The target is putative methyltransferase YMR310C from Saccharomyces cerevisiae.

Target sequence: MSSTRKFKKVEKPLSQTRHYSLCIPTTLVSDCRNLSQITHKVYQVAKFASLFNVSEVVILEDNSQVDATKKKISTAKLILALLQYFVTPPYLRNTVFNEKFRPYLTAASKLPRLSTLPFTRYQKQDHGRYREGLTIKMQKPTLARKKIGKVFKQTKYINIGKSKALALQSQLVPINARVTIDTITRKIVSPQEAYGDFTGLDSQYGYYTRIASSFTDLFMKGPLKEGYTQSVYVPLTTRDTSIPELSSLPTAETNPHILLVFSTWDTLARAFKLDQDQFVDCQGPQEFFDAQLPCPVSNSDVADAIPMTLTTLSTVF

Starting nanobody, numbered sequentially: DVQLVESGGGLVQPGGSLRLSCAASGFTFSNYAVGWFRQAPGKEREFIGAISGSGKSIYYADSVKGRFTISRDNSKNTLYLQMNSLRPEDTAVYYCAAQRFKSLKPSGYDYWGQGTLVTVSS

Folding the sequences together gives this model.
Amino acid sequence: MSSTRKFKKVEKPLSQTRHYSLCIPTTLVSDCRNLSQITHKVYQVAKFASLFNVSEVVILEDNSQVDATKKKISTAKLILALLQYFVTPPYLRNTVFNEKFRPYLTAASKLPRLSTLPFTRYQKQDHGRYREGLTIKMQKPTLARKKIGKVFKQTKYINIGKSKALALQSQLVPINARVTIDTITRKIVSPQEAYGDFTGLDSQYGYYTRIASSFTDLFMKGPLKEGYTQSVYVPLTTRDTSIPELSSLPTAETNPHILLVFSTWDTLARAFKLDQDQFVDCQGPQEFFDAQLPCPVSNSDVADAIPMTLTTLSTVF
Amino acid sequence: DVQLVESGGGLVQPGGSLRLSCAASGFTFSNYAVGWFRQAPGKEREFIGAISGSGKSIYYADSVKGRFTISRDNSKNTLYLQMNSLRPEDTAVYYCAAQRFKSLKPSGYDYWGQGTLVTVSS
Repeated sequence: MSSTRKFKKVEKPLSQTRHYSLCIPTTLVSDCRNLSQITHKVYQVAKFASLFNVSEVVILEDNSQVDATKKKISTAKLILALLQYFVTPPYLRNTVFNEKFRPYLTAASKLPRLSTLPFTRYQKQDHGRYREGLTIKMQKPTLARKKIGKVFKQTKYINIGKSKALALQSQLVPINARVTIDTITRKIVSPQEAYGDFTGLDSQYGYYTRIASSFTDLFMKGPLKEGYTQSVYVPLTTRDTSIPELSSLPTAETNPHILLVFSTWDTLARAFKLDQDQFVDCQGPQEFFDAQLPCPVSNSDVADAIPMTLTTLSTVF
Repeated sequence: DVQLVESGGGLVQPGGSLRLSCAASGFTFSNYAVGWFRQAPGKEREFIGAISGSGKSIYYADSVKGRFTISRDNSKNTLYLQMNSLRPEDTAVYYCAAQRFKSLKPSGYDYWGQGTLVTVSS
């Protein structure tokens, strides 16, 4: 029986790198007049977030845009769905996104795939050992000894975009979860083990996404147990603040998590005001930032500021 | 060496009070914002609140606002957490932490204490 060459176990697989989280406001799309323009703006964000291996994209809701109109998807949920769409393997898109979202994704389906993602390269359909999947309900209702009204919340079956679902070796996992799979051992693996150059936060390849409904949600309720190592304001317009200019970043060897907040001051002030009952004698949003960067171009668009900022951080700092 | 040492943990009945202290050494205490965290069994670490280097700005999480008070004494290099109206869900290991900047922020803590256990039960 031939043995396959096993990868050497890395005792301390340190992704000794700087991990970035991008905060983008819903005002990102305030100048967009239709779904196509919104989709293109969010595509630019997804493109550069993927290119620079960004760990997280956080959508900060700006209440000035939240219309209480019933029947419409909120701007934050639309941006979230689009960001998730662009990092979803094409073979999973019809199962990840329910039919309610299809009208909002029509323009996105026409945009080029993000070639930096390992699972979007069509011409090399040798999926190799590792593959992205979606956990799905068990197929046989008779497997449940309980009453039919109870739905199983766990499964061993994974949709990997092939004619048959892959069964996990001996593991049950929650349904409707994106996972990275070793198709040989039939086990869930980390994206780092599968692809190597992963800086994301979870069991799936790509940036993590969330909505921050408030200022404190942005800083306090992220997926990072220890929070962000450093929070940096990236202004979109020239404005004096009391935040010191960025002089250094923590070294890559410490695996820092750096939050970059792309916003106007007015957006931050509105978000802060919604939470001000959380604070005693706090002077303002400036107290939540360790540093700021200069405005890269007067009246910068968030989608343009992202690659300019990330390039500066990788080459200058 | 930078050290943060929590004390004052223990067993207390629901509705009771407890005061935690965090003694700091090995750095200029007033140059650092400091905060309290807690971790209940089986749960993720939770940020409770923070106080700026000067002591003028304080943040409290919703779960503890109105019941807990953070203060500091820069002459004694000590951070305090006064806990009132304690509930069983406040049972956790409590950590103090310090960050290099004077500004109030909820994240980026460089130095951590070992923790002190608080148990709230009848």

All structures here are computed rather than measured, so every effect on binding is a prediction.

## Step 1: Position 27

Q: The starting binder has no reliable pose from which to read contacts. Does F to R at position 27, in CDR1, reduce predicted binding?

A: No, it greatly increases it, and this becomes the running best. R27 makes no lasting target contact, so contacts don't explain the gain.

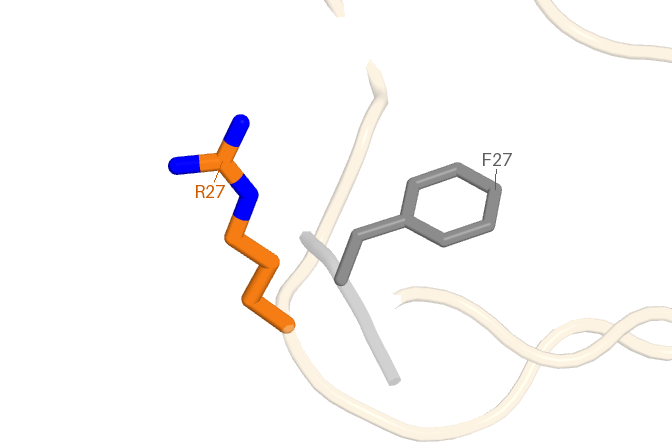
F to R at position 27, old side chain gray and new orange; target residues, otherwise blue, are too distant to appear. Each close-up shows one of several predicted models, with close polar atoms joined by dashes; the text goes by what most predictions agree on, which may be fewer bonds.

## Step 2: Position 105

Q: In CDR3, K105 lies against target Y228, T229 and Q230 and forms a salt bridge with D290. What happens with K to Y at position 105?

A: Predicted binding gets much weaker, so K105 stays. The binder no longer docks convincingly, perhaps because neutral tyrosine cannot replace the charge pairing.

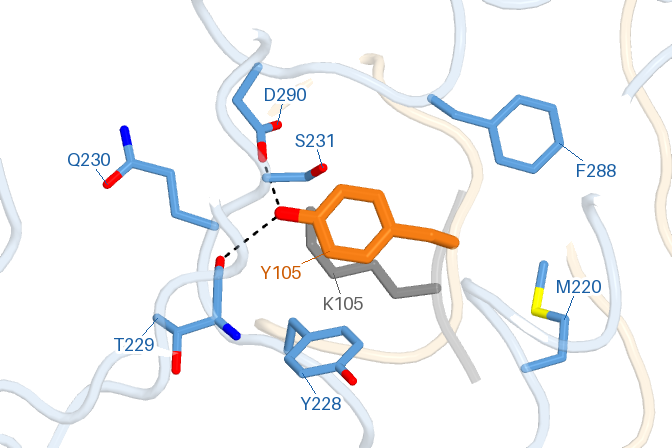
K to Y at position 105, with target Y228, T229, Q230 and D290.

## Step 3: Position 57

Q: S57, in CDR2, rests against target C282. Would S to Q at position 57 give a better binder?

A: No, a far worse one is predicted, and serine stays. The pose becomes uncertain, suggesting that glutamine is too long for this spot.

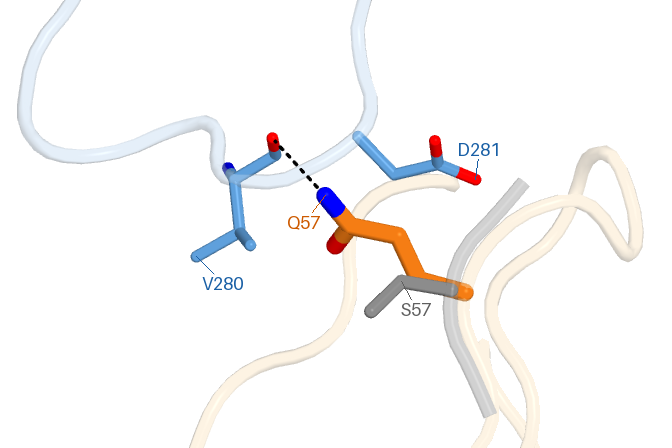
S to Q at position 57, the old binder overlaid on the new pose, with target V280 and D281.

## Step 4: Position 102

Q: K102, in CDR3, only grazes target P244, F289 and D290. After K to G at position 102, does predicted binding go down?

A: No, it rises sharply, and the running best now carries R27 and G102. Glycine makes no steady contact itself. Elsewhere, binder E44 meets target K225, and binder S57 gains hydrogen bonds to target E287 and the D281 backbone. Binder S54 releases target E287, and binder K56 releases target C282 and Q283. A smaller, more flexible residue may let the binder settle differently.

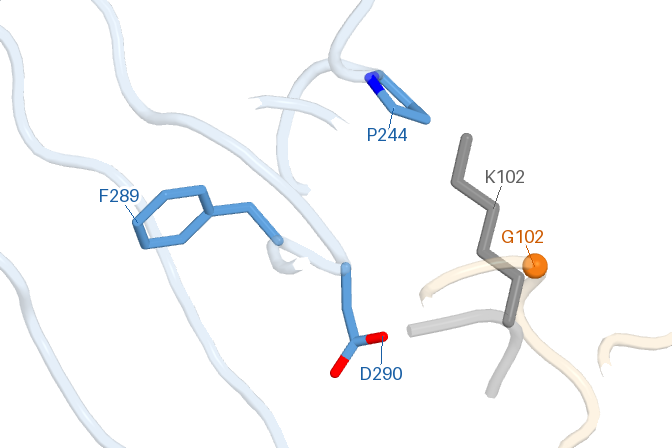
K to G at position 102, with target P244, F289 and D290.

## Step 5: Positions 58 and 104–107

Q: The mutations are I to L at position 58 in CDR2, plus L to N at 104, K to F at 105, P to D at 106 and S to N at 107 in CDR3. Binder I58 touches target V280, while the CDR3 stretch covers target F219, M220, G227, Y228, Q230, E287, F288 and D290. Claim: this variant beats the running best. Agree or disagree?

A: Disagree; it is predicted to bind far worse and is dropped. No dependable pose remains. Putting polar residues against hydrophobic target F219, M220 and F288 may hurt, but no mutation is tested alone.

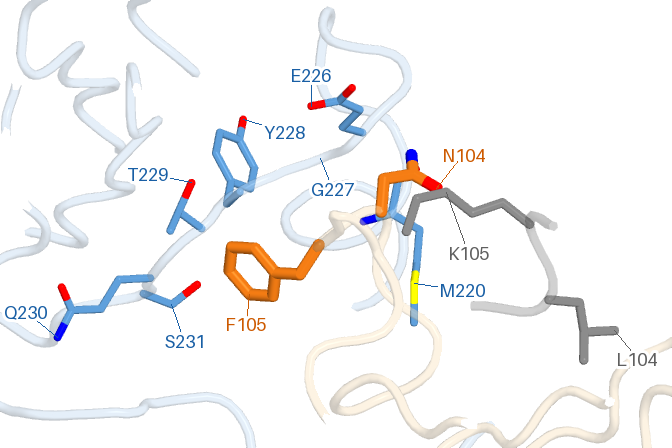
K to F at position 105 and L to N at 104, the old binder overlaid on the new pose, with target M220, Y228 and Q230.

## Step 6: Positions 27, 102 and 105

Q: Binder R27 and G102 lack steady contacts, while K105 touches target F219 and Q230 and pairs with D290. Together, are R to F at position 27, G to K at 102 and K to R at 105 expected to enhance or reduce affinity?

A: They are expected to reduce it greatly, and none is kept. The pose is unreliable. Both earlier gains are undone here, so arginine at 105 cannot be singled out.

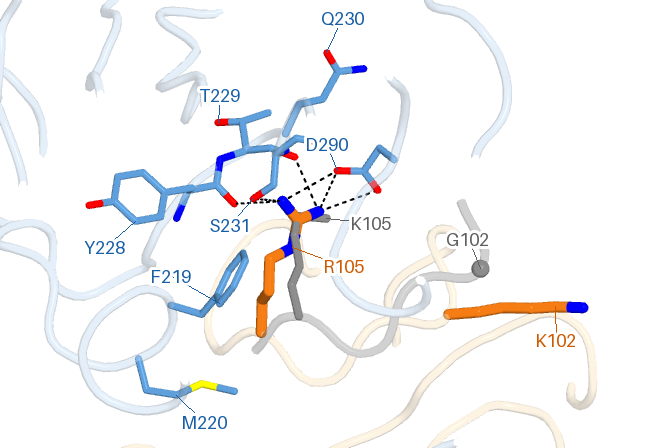
K to R at position 105 and G to K at 102, with target F219, Q230 and D290.

## Step 7: Positions 56 and 101

Q: K56 in CDR2 brushes target V280 and D281, and F101 in CDR3 leans on target D290. Do K to R at position 56 and F to W at 101 reduce predicted binding?

A: Yes, greatly, so neither is kept. R56 meets target Q283, while W101 touches target Q230 and D290 and hydrogen-bonds to the T229 backbone. Binder Y59 trades target F288 for M220, and binder K65 and S103 gain hydrogen bonds, but S57 loses both of its own. The bulkier pair may pull CDR2 out of position.

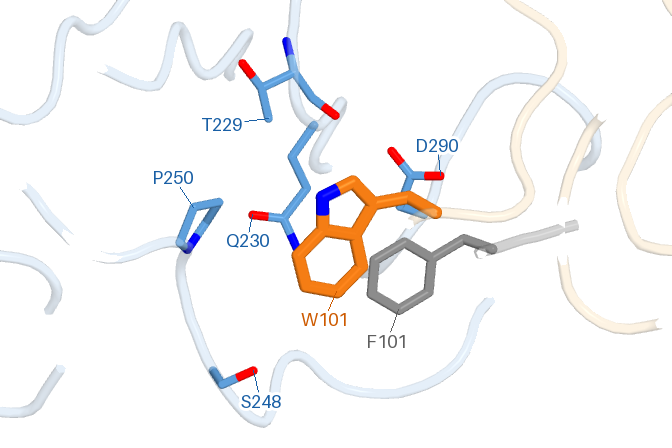
F to W at position 101, with target T229, Q230 and D290.

## Step 8: Positions 27 and 110

Q: Neither binder R27 nor CDR3's D110 holds on to the target. What happens with R to F at position 27 and D to Q at 110?

A: Predicted binding is roughly unchanged, and the running best stands. Neither replacement makes a steady contact. R27 seems dispensable, at least alongside G102 and Q110.

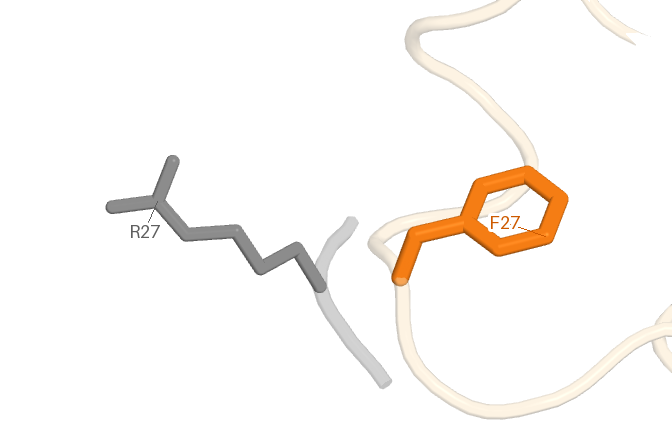
R to F at position 27, with no target residue near enough to draw.

## Step 9: Positions 58, 101, 103 and 104

Q: Binder I58 and L104 form backbone hydrogen bonds with target V280 and E287, respectively. Binder F101 touches target D290, and binder S103 hydrogen-bonds to it while touching target F288 and F289. Would I to Y at position 58, F to M at 101, S to W at 103 and L to R at 104 give a better binder?

A: No, the prediction is far worse, and the set is discarded. No clear docking emerges. Larger side chains may crowd this close-fitting surface, though their separate effects are unknown.

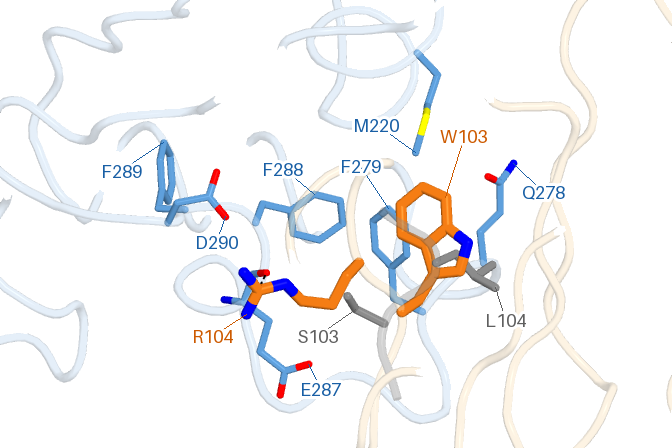
S to W at position 103 and L to R at 104, the old binder overlaid on the new pose, with target E287, F288, F289 and D290.

## Step 10: Positions 27, 62, 64, 101 and 110

Q: Framework D62 hydrogen-bonds to target Q278, and binder F101 touches target D290; binder R27, D110 and framework V64 have no steady partners. After R to F at position 27, D to V at 62, V to E at 64, F to T at 101 and D to Q at 110, does predicted binding go down?

A: No, it goes up, and all five enter the running best. V62 rests against target Q278, and T101 adds a hydrogen bond to target D290, while the other three remain unengaged. Binder S103 moves its hydrogen bond from target D290 to the F288 backbone. A hydroxyl plausibly suits aspartate better than a phenyl ring does, but the gain belongs to the group.

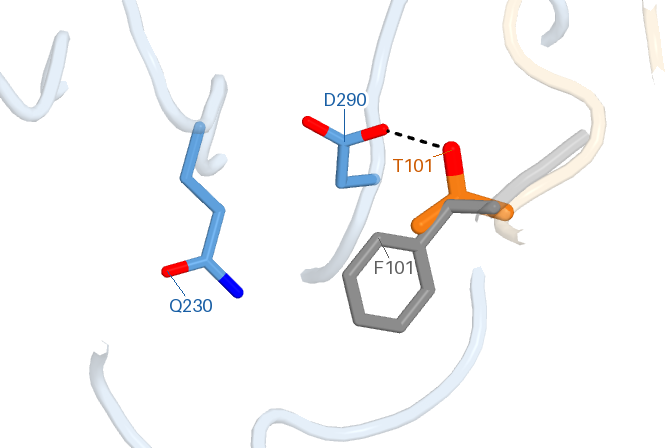
F to T at position 101, with target Q230 and D290.

## Step 11: Positions 100, 101 and 110

Q: In CDR3, T101 hydrogen-bonds to target D290, while R100 and Q110 lack lasting contacts. Claim: R to K at position 100, T to R at 101 and Q to D at 110 improve on the running best. Agree or disagree?

A: Disagree; predicted binding is about equal, so nothing is adopted. R101 touches target D290 without a salt bridge, and binder K100 and D110 remain unengaged. Binder S103 switches its hydrogen bond back to target D290, possibly compensating for threonine's.

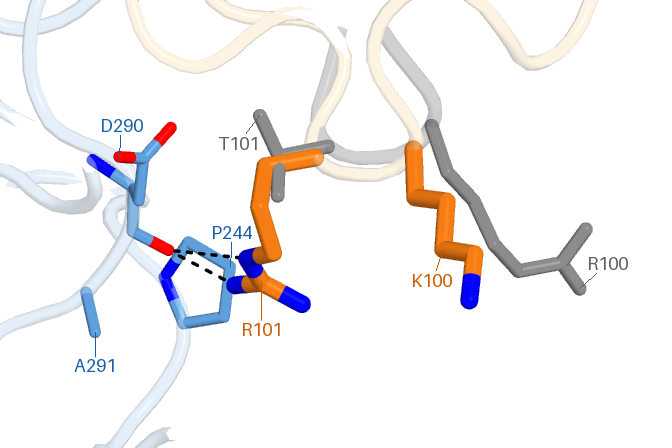
T to R at position 101 and R to K at 100, with target P244, D290 and A291.

## Step 12: Positions 100 and 101

Q: Again, binder R100 has no steady partner and T101 bonds to target D290. Are R to Y at position 100 and T to R at 101 expected to enhance or reduce affinity?

A: Neither is expected, and the running best stands. Y100 stays unengaged and R101 only skims target D290. Binder S103 gains contacts with target F288, F289 and D290, while binder E44 loses its salt bridge to target K225. These shifts may cancel out.

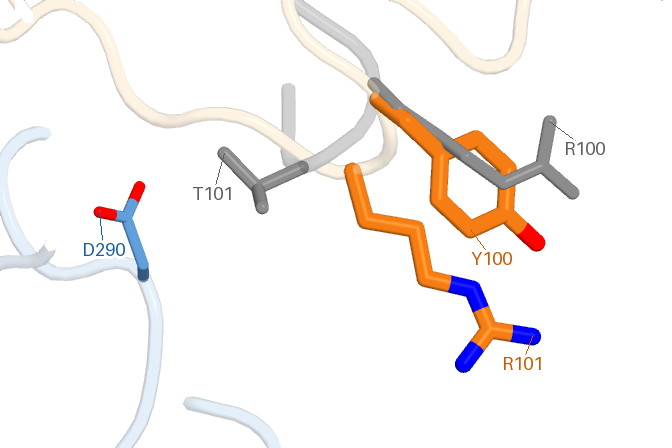
T to R at position 101 and R to Y at 100, with target D290.

## Step 13: Positions 104 and 105

Q: Binder L104 sits against target E287 and F288, and binder K105 against target F219, Q230 and D290. Do L to I at position 104 and K to F at 105 reduce predicted binding?

A: Yes, severely, and both are rejected. No trustworthy pose remains. Losing the salt bridge is a likely cause, echoing step 2, though isoleucine's branching could contribute.

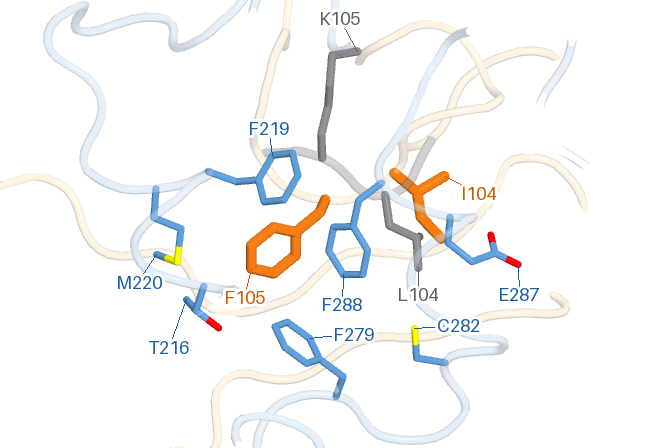
K to F at position 105 and L to I at 104, with target F219, M220, E287 and F288.

## Step 14: Positions 57, 104 and 107

Q: Binder S57 hydrogen-bonds to target D281 and E287, binder L104 touches target E287 and F288, and binder S107 bonds to the target's Y228 backbone. What happens with S to H at position 57, L to F at 104 and S to D at 107?

A: Modelled binding gets much weaker, and the running best is unchanged. The binder's placement becomes uncertain. Extra bulk or charge may disrupt the serines' hydrogen bonds, but the three effects cannot be separated.

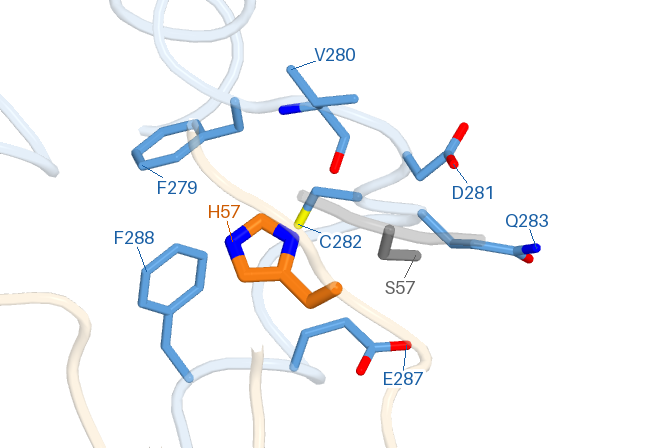
S to H at position 57, with target D281, C282 and E287.

## The resulting design

The overall best comes from step 10, with a confidently modelled interface and far better predicted binding than the start. Its new residues are V62, E64, T101, G102 and Q110.

Final sequence: DVQLVESGGGLVQPGGSLRLSCAASGFTFSNYAVGWFRQAPGKEREFIGAISGSGKSIYYAVSEKGRFTISRDNSKNTLYLQMNSLRPEDTAVYYCAAQRTGSLKPSGYQYWGQGTLVTVSS

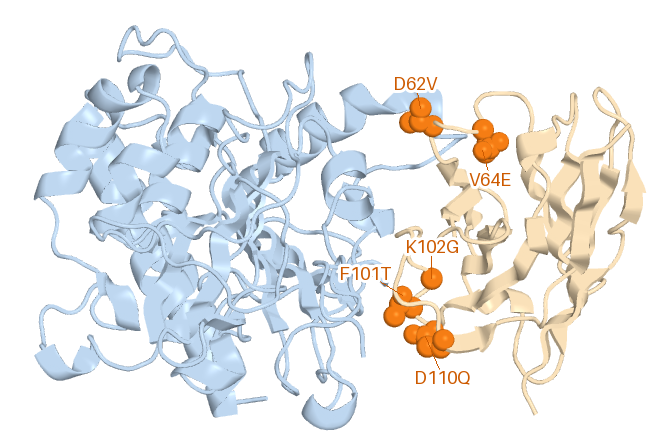
The final complex, target pale blue and binder pale orange, with side chains that differ from the start as orange spheres.

The predictions favor a CDR3 that meets target D290 with positive K105 and hydrogen-bonding T101, although variants with arginine at 101 fare similarly. Nonpolar binder L104 and P106 cover target F288, F219 and M220, while small S103, S107 and G108 on the binder bond to the target backbone. At 102, glycine is strongly favored over lysine.

Around CDR2, they favor a small hydrogen-bonding serine at 57, hydrophobic I58 against target V280, and aromatic Y59 and Y60 near target Q278, which binder V62 also touches. Framework E44 pairs with target K225, and framework F47 covers target M220.

The predictions argue against aromatic residues at 105 and larger ones at 57. Every variant replacing binder I58, L104, P106 or S107 also fares far worse, although those positions change only in combination with others.